# Edits to a nanobody against a Nitrosopumilus HPt domain-containing protein

The target was an HPt domain-containing protein from Nitrosopumilus: MSDEFIAVATQEVTDDINSIENILKLCVNDADVFQNASKFQKHTHKIKGLAPMMGKEPLGDLSASLDDLFKKIIDGQQIEGVFDLILDSIPHMKKSMNEIDYDFSQIDERIRQL

The starting binder was a nanobody (VHH): EVQLVESGGGLVQPGGSLTLSCAASGFTSGIFMMAWYRQAPGKKRELVAGIFDDGFTRYMDSVKGRFTISRDNAKNSVYLQMNSLRAEDTAVYYCATRSLEDGVVHHVWGQGTLVTVSS

The site was largely helical. It combined the target's nonpolar L24, V28, F83, L87 and P91 with its acidic D84 and D88 and basic K25 and K95. Residues are numbered sequentially along each chain, without an antibody scheme. All structures and binding effects described here were computed, and none should be taken as an experimental measurement.

## Y59L/R98K

In the starting binder, Y59 of CDR2 grazed target V28, while R98 of CDR3 formed salt bridges with target D84 and D88 and lay against L87. Given Y59L/R98K, the design was expected to fall far short of the start in binding. It could not be placed confidently on the target. Lysine may not span two carboxylates as arginine can, although neither edit was tested alone.

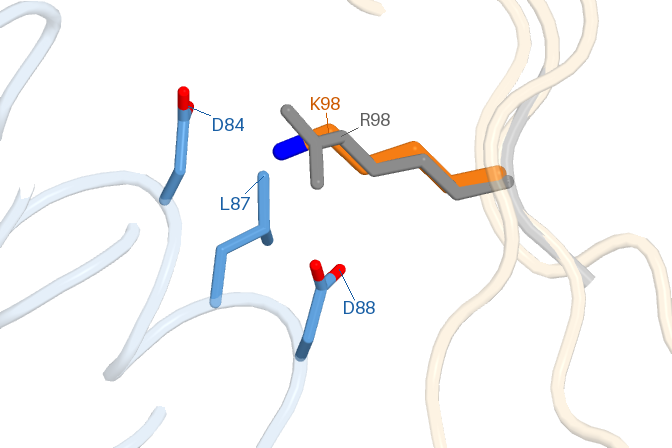
R98K overlaid on the earlier pose near target D84, L87 and D88, with the old side chain gray, the new one orange and target residues blue. Only one of the repeated predictions is pictured each time, with dashes for its possible hydrogen bonds; some don't hold up in repeat predictions, and the text doesn't count them.

## D54M

D54 of CDR2 formed a salt bridge with target K25. The predicted consequence of D54M was greatly weakened binding. Methionine found no stable partner, and new contacts from binder R58 and V104 apparently could not replace the charge pair.

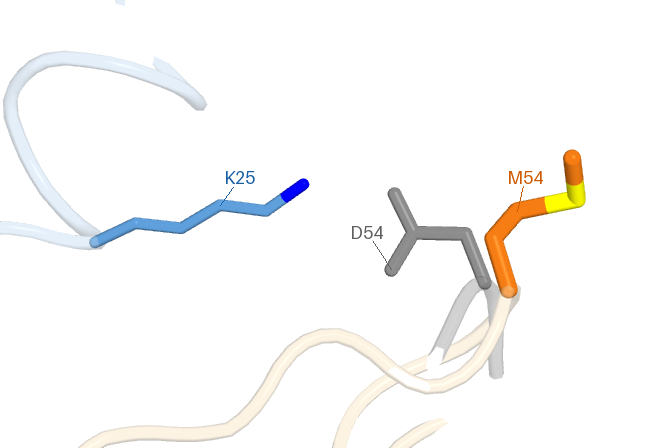
D54M beside target K25.

## R98F/V105H

Within CDR3, R98 paired with the target's aspartates, while V105 touched target D88 and H92 and made a backbone hydrogen bond to Q106. In predicted binding, R98F/V105H made the design far inferior to the start. No reliable pose emerged. Phenylalanine cannot form salt bridges, a plausible cause, but the histidine may also have contributed.

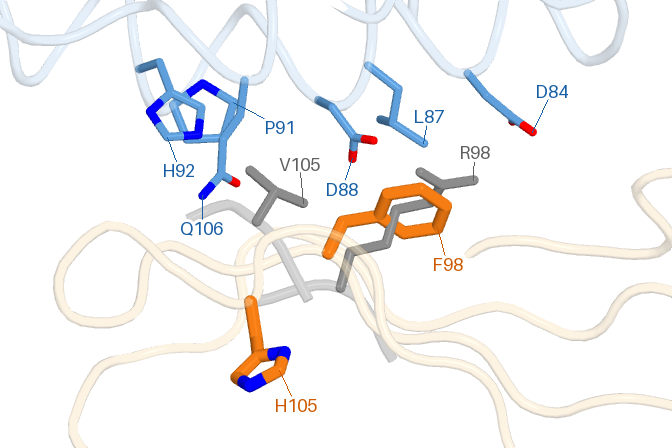
R98F/V105H with target D84, L87, D88, P91, H92 and Q106.

## D54S/Y59F

Binder D54 paired with target K25, and Y59 lightly touched target V28. Given D54S/Y59F, binding was expected to fall short of the start. F59 kept the light touch, but S54 had no lasting contact, and binder K44 lost its salt bridge to target E80. As with methionine, removing the charge at 54 probably mattered.

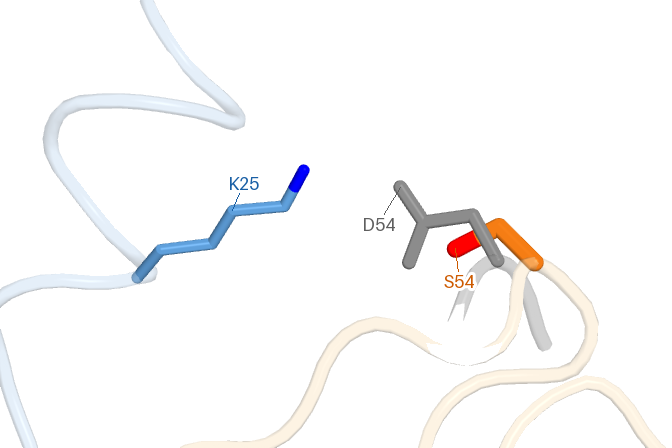
D54S beside target K25.

## F32Y/L100M

F32 of CDR1 rested on target P91, and L100 of CDR3 on target P91 and K95. The computed consequence of F32Y/L100M was weakened binding. Both positions kept their partners, while Y32 added a hydrogen bond to target D88 and M100 reached target H92. The contacts therefore did not explain the decline.

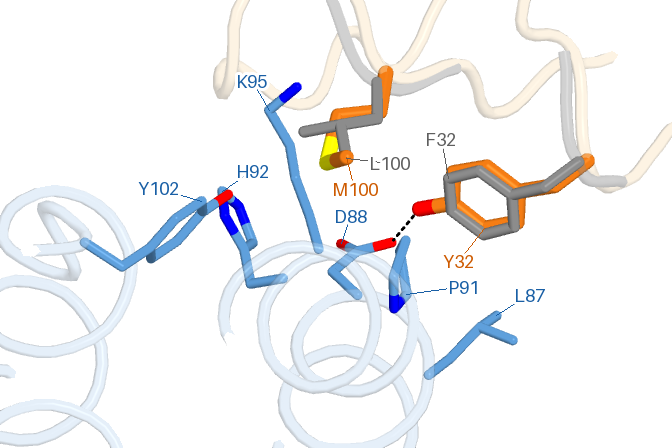
F32Y/L100M with target residues including D88, P91, H92 and K95.

## D54E/R98H

Binder D54 and R98 made the salt bridges to target K25, D84 and D88. In modelled binding, D54E/R98H left the design far inferior to the start. Its placement was uncertain. Glutamate keeps the charge but lengthens the reach, and histidine is short and mostly neutral, so either could have disturbed the pairing.

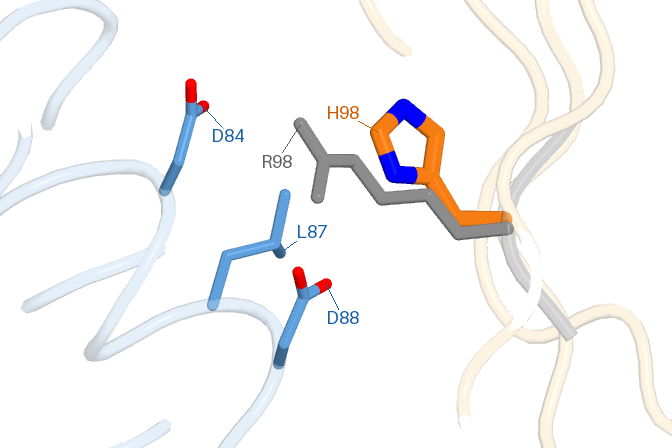
R98H with target D84, L87 and D88.

## M33Y

M33 of CDR1 lay against target L87. Given M33Y, the design was expected to surpass the start in binding. Tyrosine kept that contact, while binder F32 now also reached L87 and R98 settled against target D84. The rigid ring plausibly tightened the packing around the leucine. M33Y was carried forward.

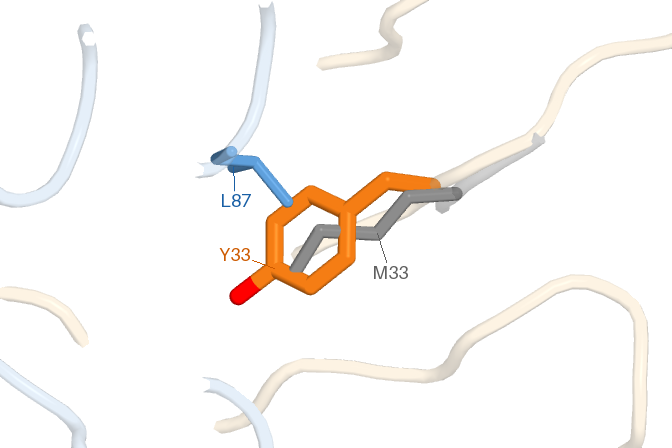
M33Y beside target L87.

## V104P

V104 of CDR3 only brushed target H92 and Q106. The predicted consequence of V104P was much weaker binding than in the best design so far. Proline retained a faint contact with Q106. So small a change in contacts suggested a backbone effect, since proline could have distorted the loop beside binder V105.

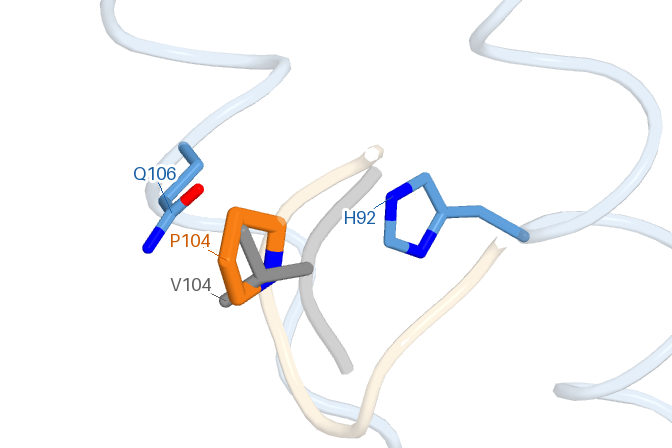
V104P with target H92 and Q106.

## Y59F/L100K

Binder Y59 skimmed target V28, and L100 lay across target P91 and K95. In computed binding, Y59F/L100K was far inferior to the best design so far. K100 touched target P91 and H92 and hydrogen-bonded to Y102, but brought its positive charge near K95. Repulsion was a likely cause, although F59, with its contact unchanged, could not be excluded.

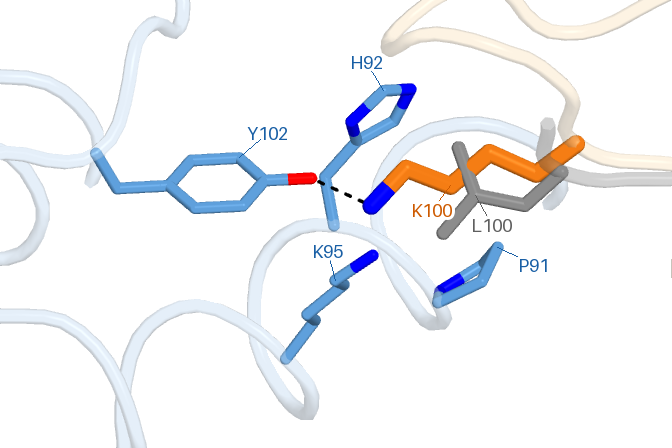
L100K with target P91, H92, K95 and Y102.

## Y33V/V105N

Binder Y33 covered target L87, while V105 touched target D88 and made a backbone hydrogen bond to Q106. Given Y33V/V105N, binding was expected to fall short of the best design so far. V33 scarcely reached L87, and N105 hydrogen-bonded to target H92 and the D88 backbone instead of Q106. Binder D53 also approached the like-charged target E21. Poorer nonpolar packing may have outweighed the new bonds.

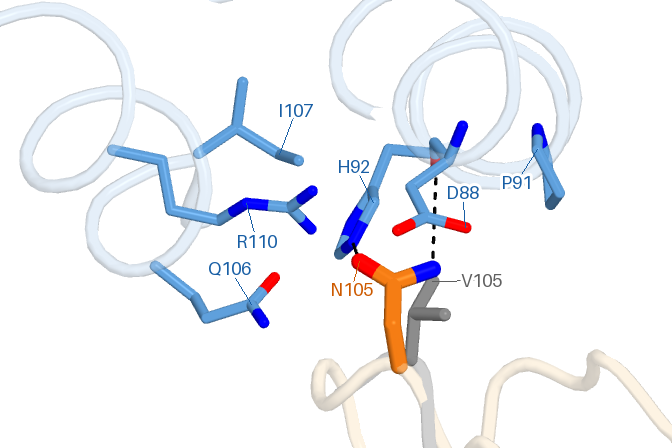
V105N with target residues including D88, H92 and Q106.

## F32I

Binder F32 spanned target L87 and P91. The modelled consequence of F32I was sharply weakened binding. No dependable pose was found, suggesting that a smaller, branched side chain could not substitute for the flat ring despite being hydrophobic.

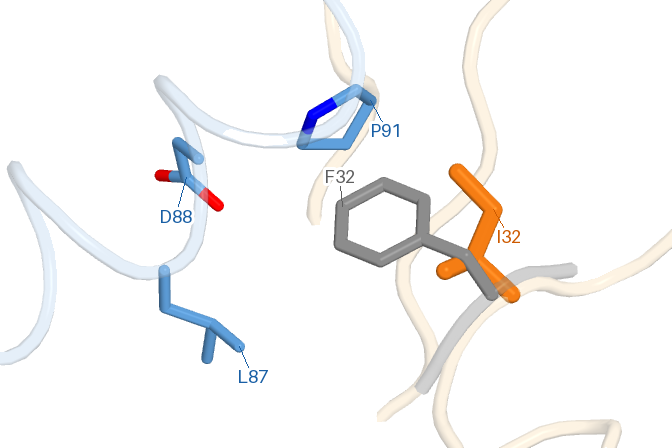
F32I with target L87, D88 and P91.

## V104I

Binder V104 made marginal contact with target H92 and Q106. In predicted binding, V104I put the design on par with the best so far. Isoleucine lay more fully against Q106, apparently adding little at this polar edge, and the edit was not kept.

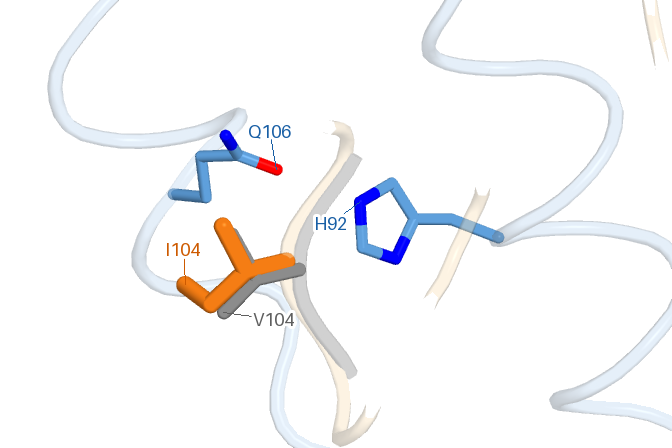
V104I with target H92 and Q106.

## Y33V/Y59N

Binder Y33 rested on target L87, and Y59 grazed target V28. Given Y33V/Y59N, binding was expected to fall far short of the best design so far. Both new residues hardly met those partners, and the contacts that binder F32 and R98 had gained with M33Y disappeared. This again suggested a role for the ring at 33, though Y33V was never tested alone.

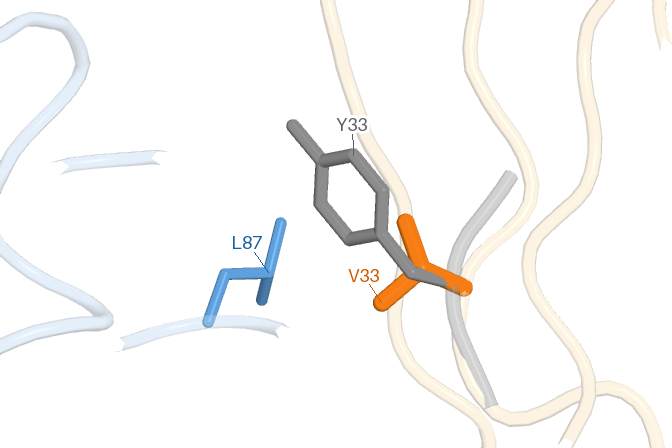
Y33V beside target L87.

## F52W

F52 of CDR2 contacted target K25 and L87. The predicted consequence of F52W was strengthened binding. Tryptophan kept both contacts and extended to target E21 and L24, its larger ring probably covering the surface between the helices more completely. F52W was carried forward with M33Y.

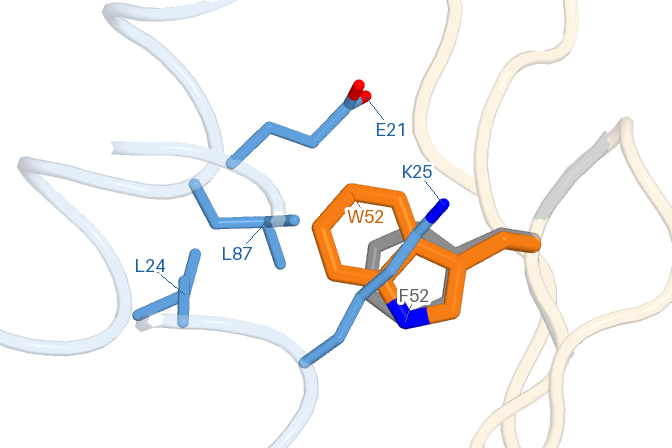
F52W with target E21, L24, K25 and L87.

## R58Y

R58 of CDR2 lay along target L26 and V28 and hydrogen-bonded to the L26 backbone. In modelled binding, R58Y made the design inferior to the best so far. Tyrosine retained only V28, and binder L47 lost contact with target F83. Arginine's flexible reach to the backbone was probably what the ring lacked.

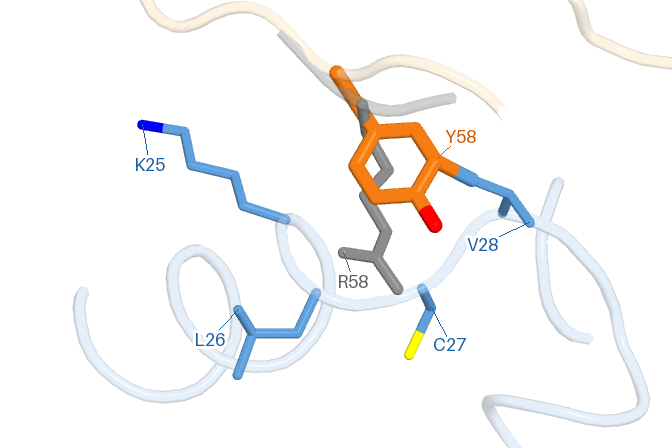
R58Y with target K25, L26, C27 and V28.

## R98D

Binder R98 bridged target D84 and D88 and touched L87, although it sat near the positive target R110. Given R98D, binding was expected to fall far below the best design so far. The complex could not be modelled with confidence. Charge reversal presumably turned attraction to the aspartates into repulsion, and this single edit supported the role inferred earlier for arginine.

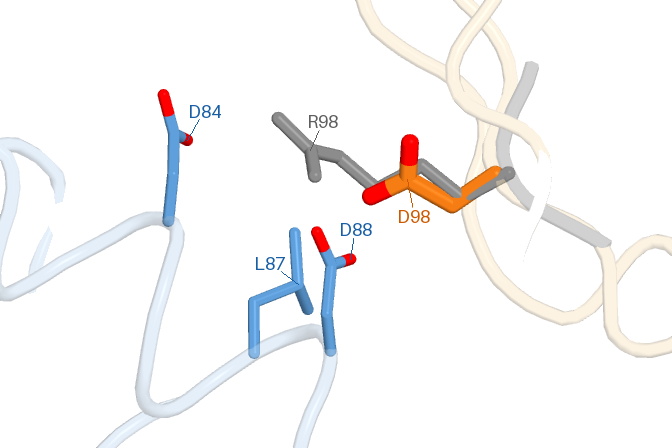
R98D with target D84, L87 and D88.

## F56P

F56 of CDR2 leaned on target K25. The computed consequence of F56P was weakened binding. Proline still touched K25, and binder R58 gained target C27, so the contacts offered no clear reason. A smaller surface or a constrained loop may have been responsible.

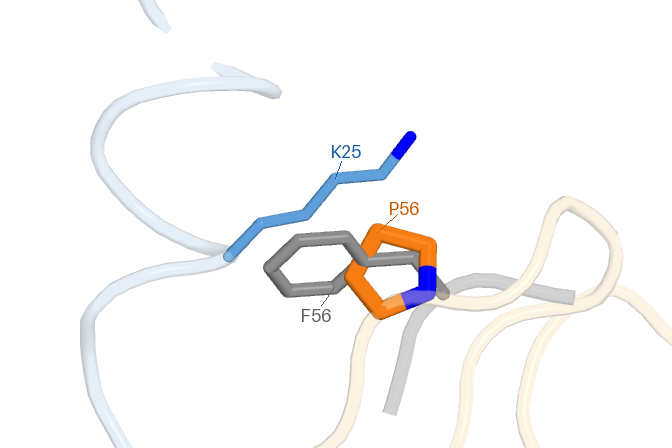
F56P beside target K25.

## M34D/H107V

Neither M34 of CDR1 nor H107 of CDR3 touched the target consistently. In predicted binding, M34D/H107V made the design superior to the best so far, and both edits were kept. The new residues also lacked stable target contacts, and binder R98 lost its packing against target D84 while keeping the salt bridge. The contacts did not explain the gain; either edit might have influenced loop shape.

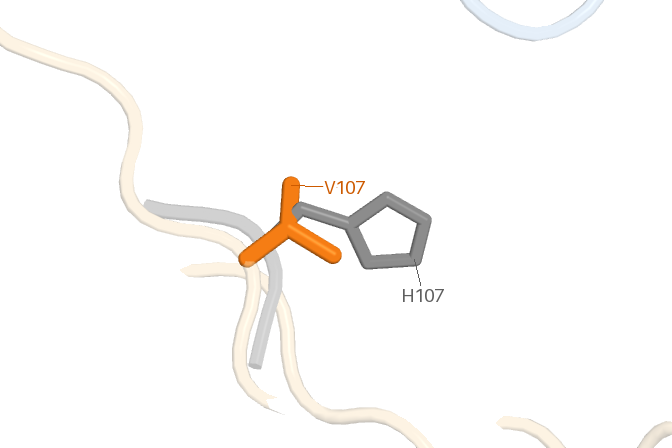
H107V, with no target residue near enough to be drawn.

## The design with M33Y/M34D/F52W/H107V

The best design overall had a confidently modelled interface and was predicted to bind far better than the start. Its sequence was: EVQLVESGGGLVQPGGSLTLSCAASGFTSGIFYDAWYRQAPGKKRELVAGIWDDGFTRYMDSVKGRFTISRDNAKNSVYLQMNSLRAEDTAVYYCATRSLEDGVVHVVWGQGTLVTVSS

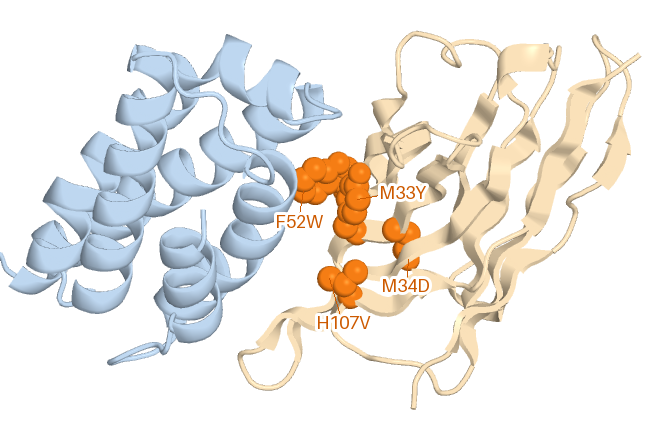
The final complex, with the target pale blue, the binder pale orange and side chains that differ from the start as orange spheres.

## What the predictions favored

The predictions favored aromatic side chains around target L87: phenylalanine at binder position 32, tyrosine at 33 and tryptophan at 52. Around these, they favored arginine at 98 for target D84 and D88, aspartate at 54 for target K25, and arginine at 58 for the target's L26 backbone. Binder F56, L100 and V105 supplied further packing, and framework K44 and L47 made contacts but were never edited. Binder D34 and V107 were favored as a pair, for unresolved reasons.

The predictions argued against replacing binder R98, neutralizing D54, removing the ring at 32, or placing proline at 56 or 104. Evidence from paired edits also disfavored a small residue at 33 and a positive charge beside target K95. Additional hydrogen bonds or contacts did not by themselves ensure better predicted binding.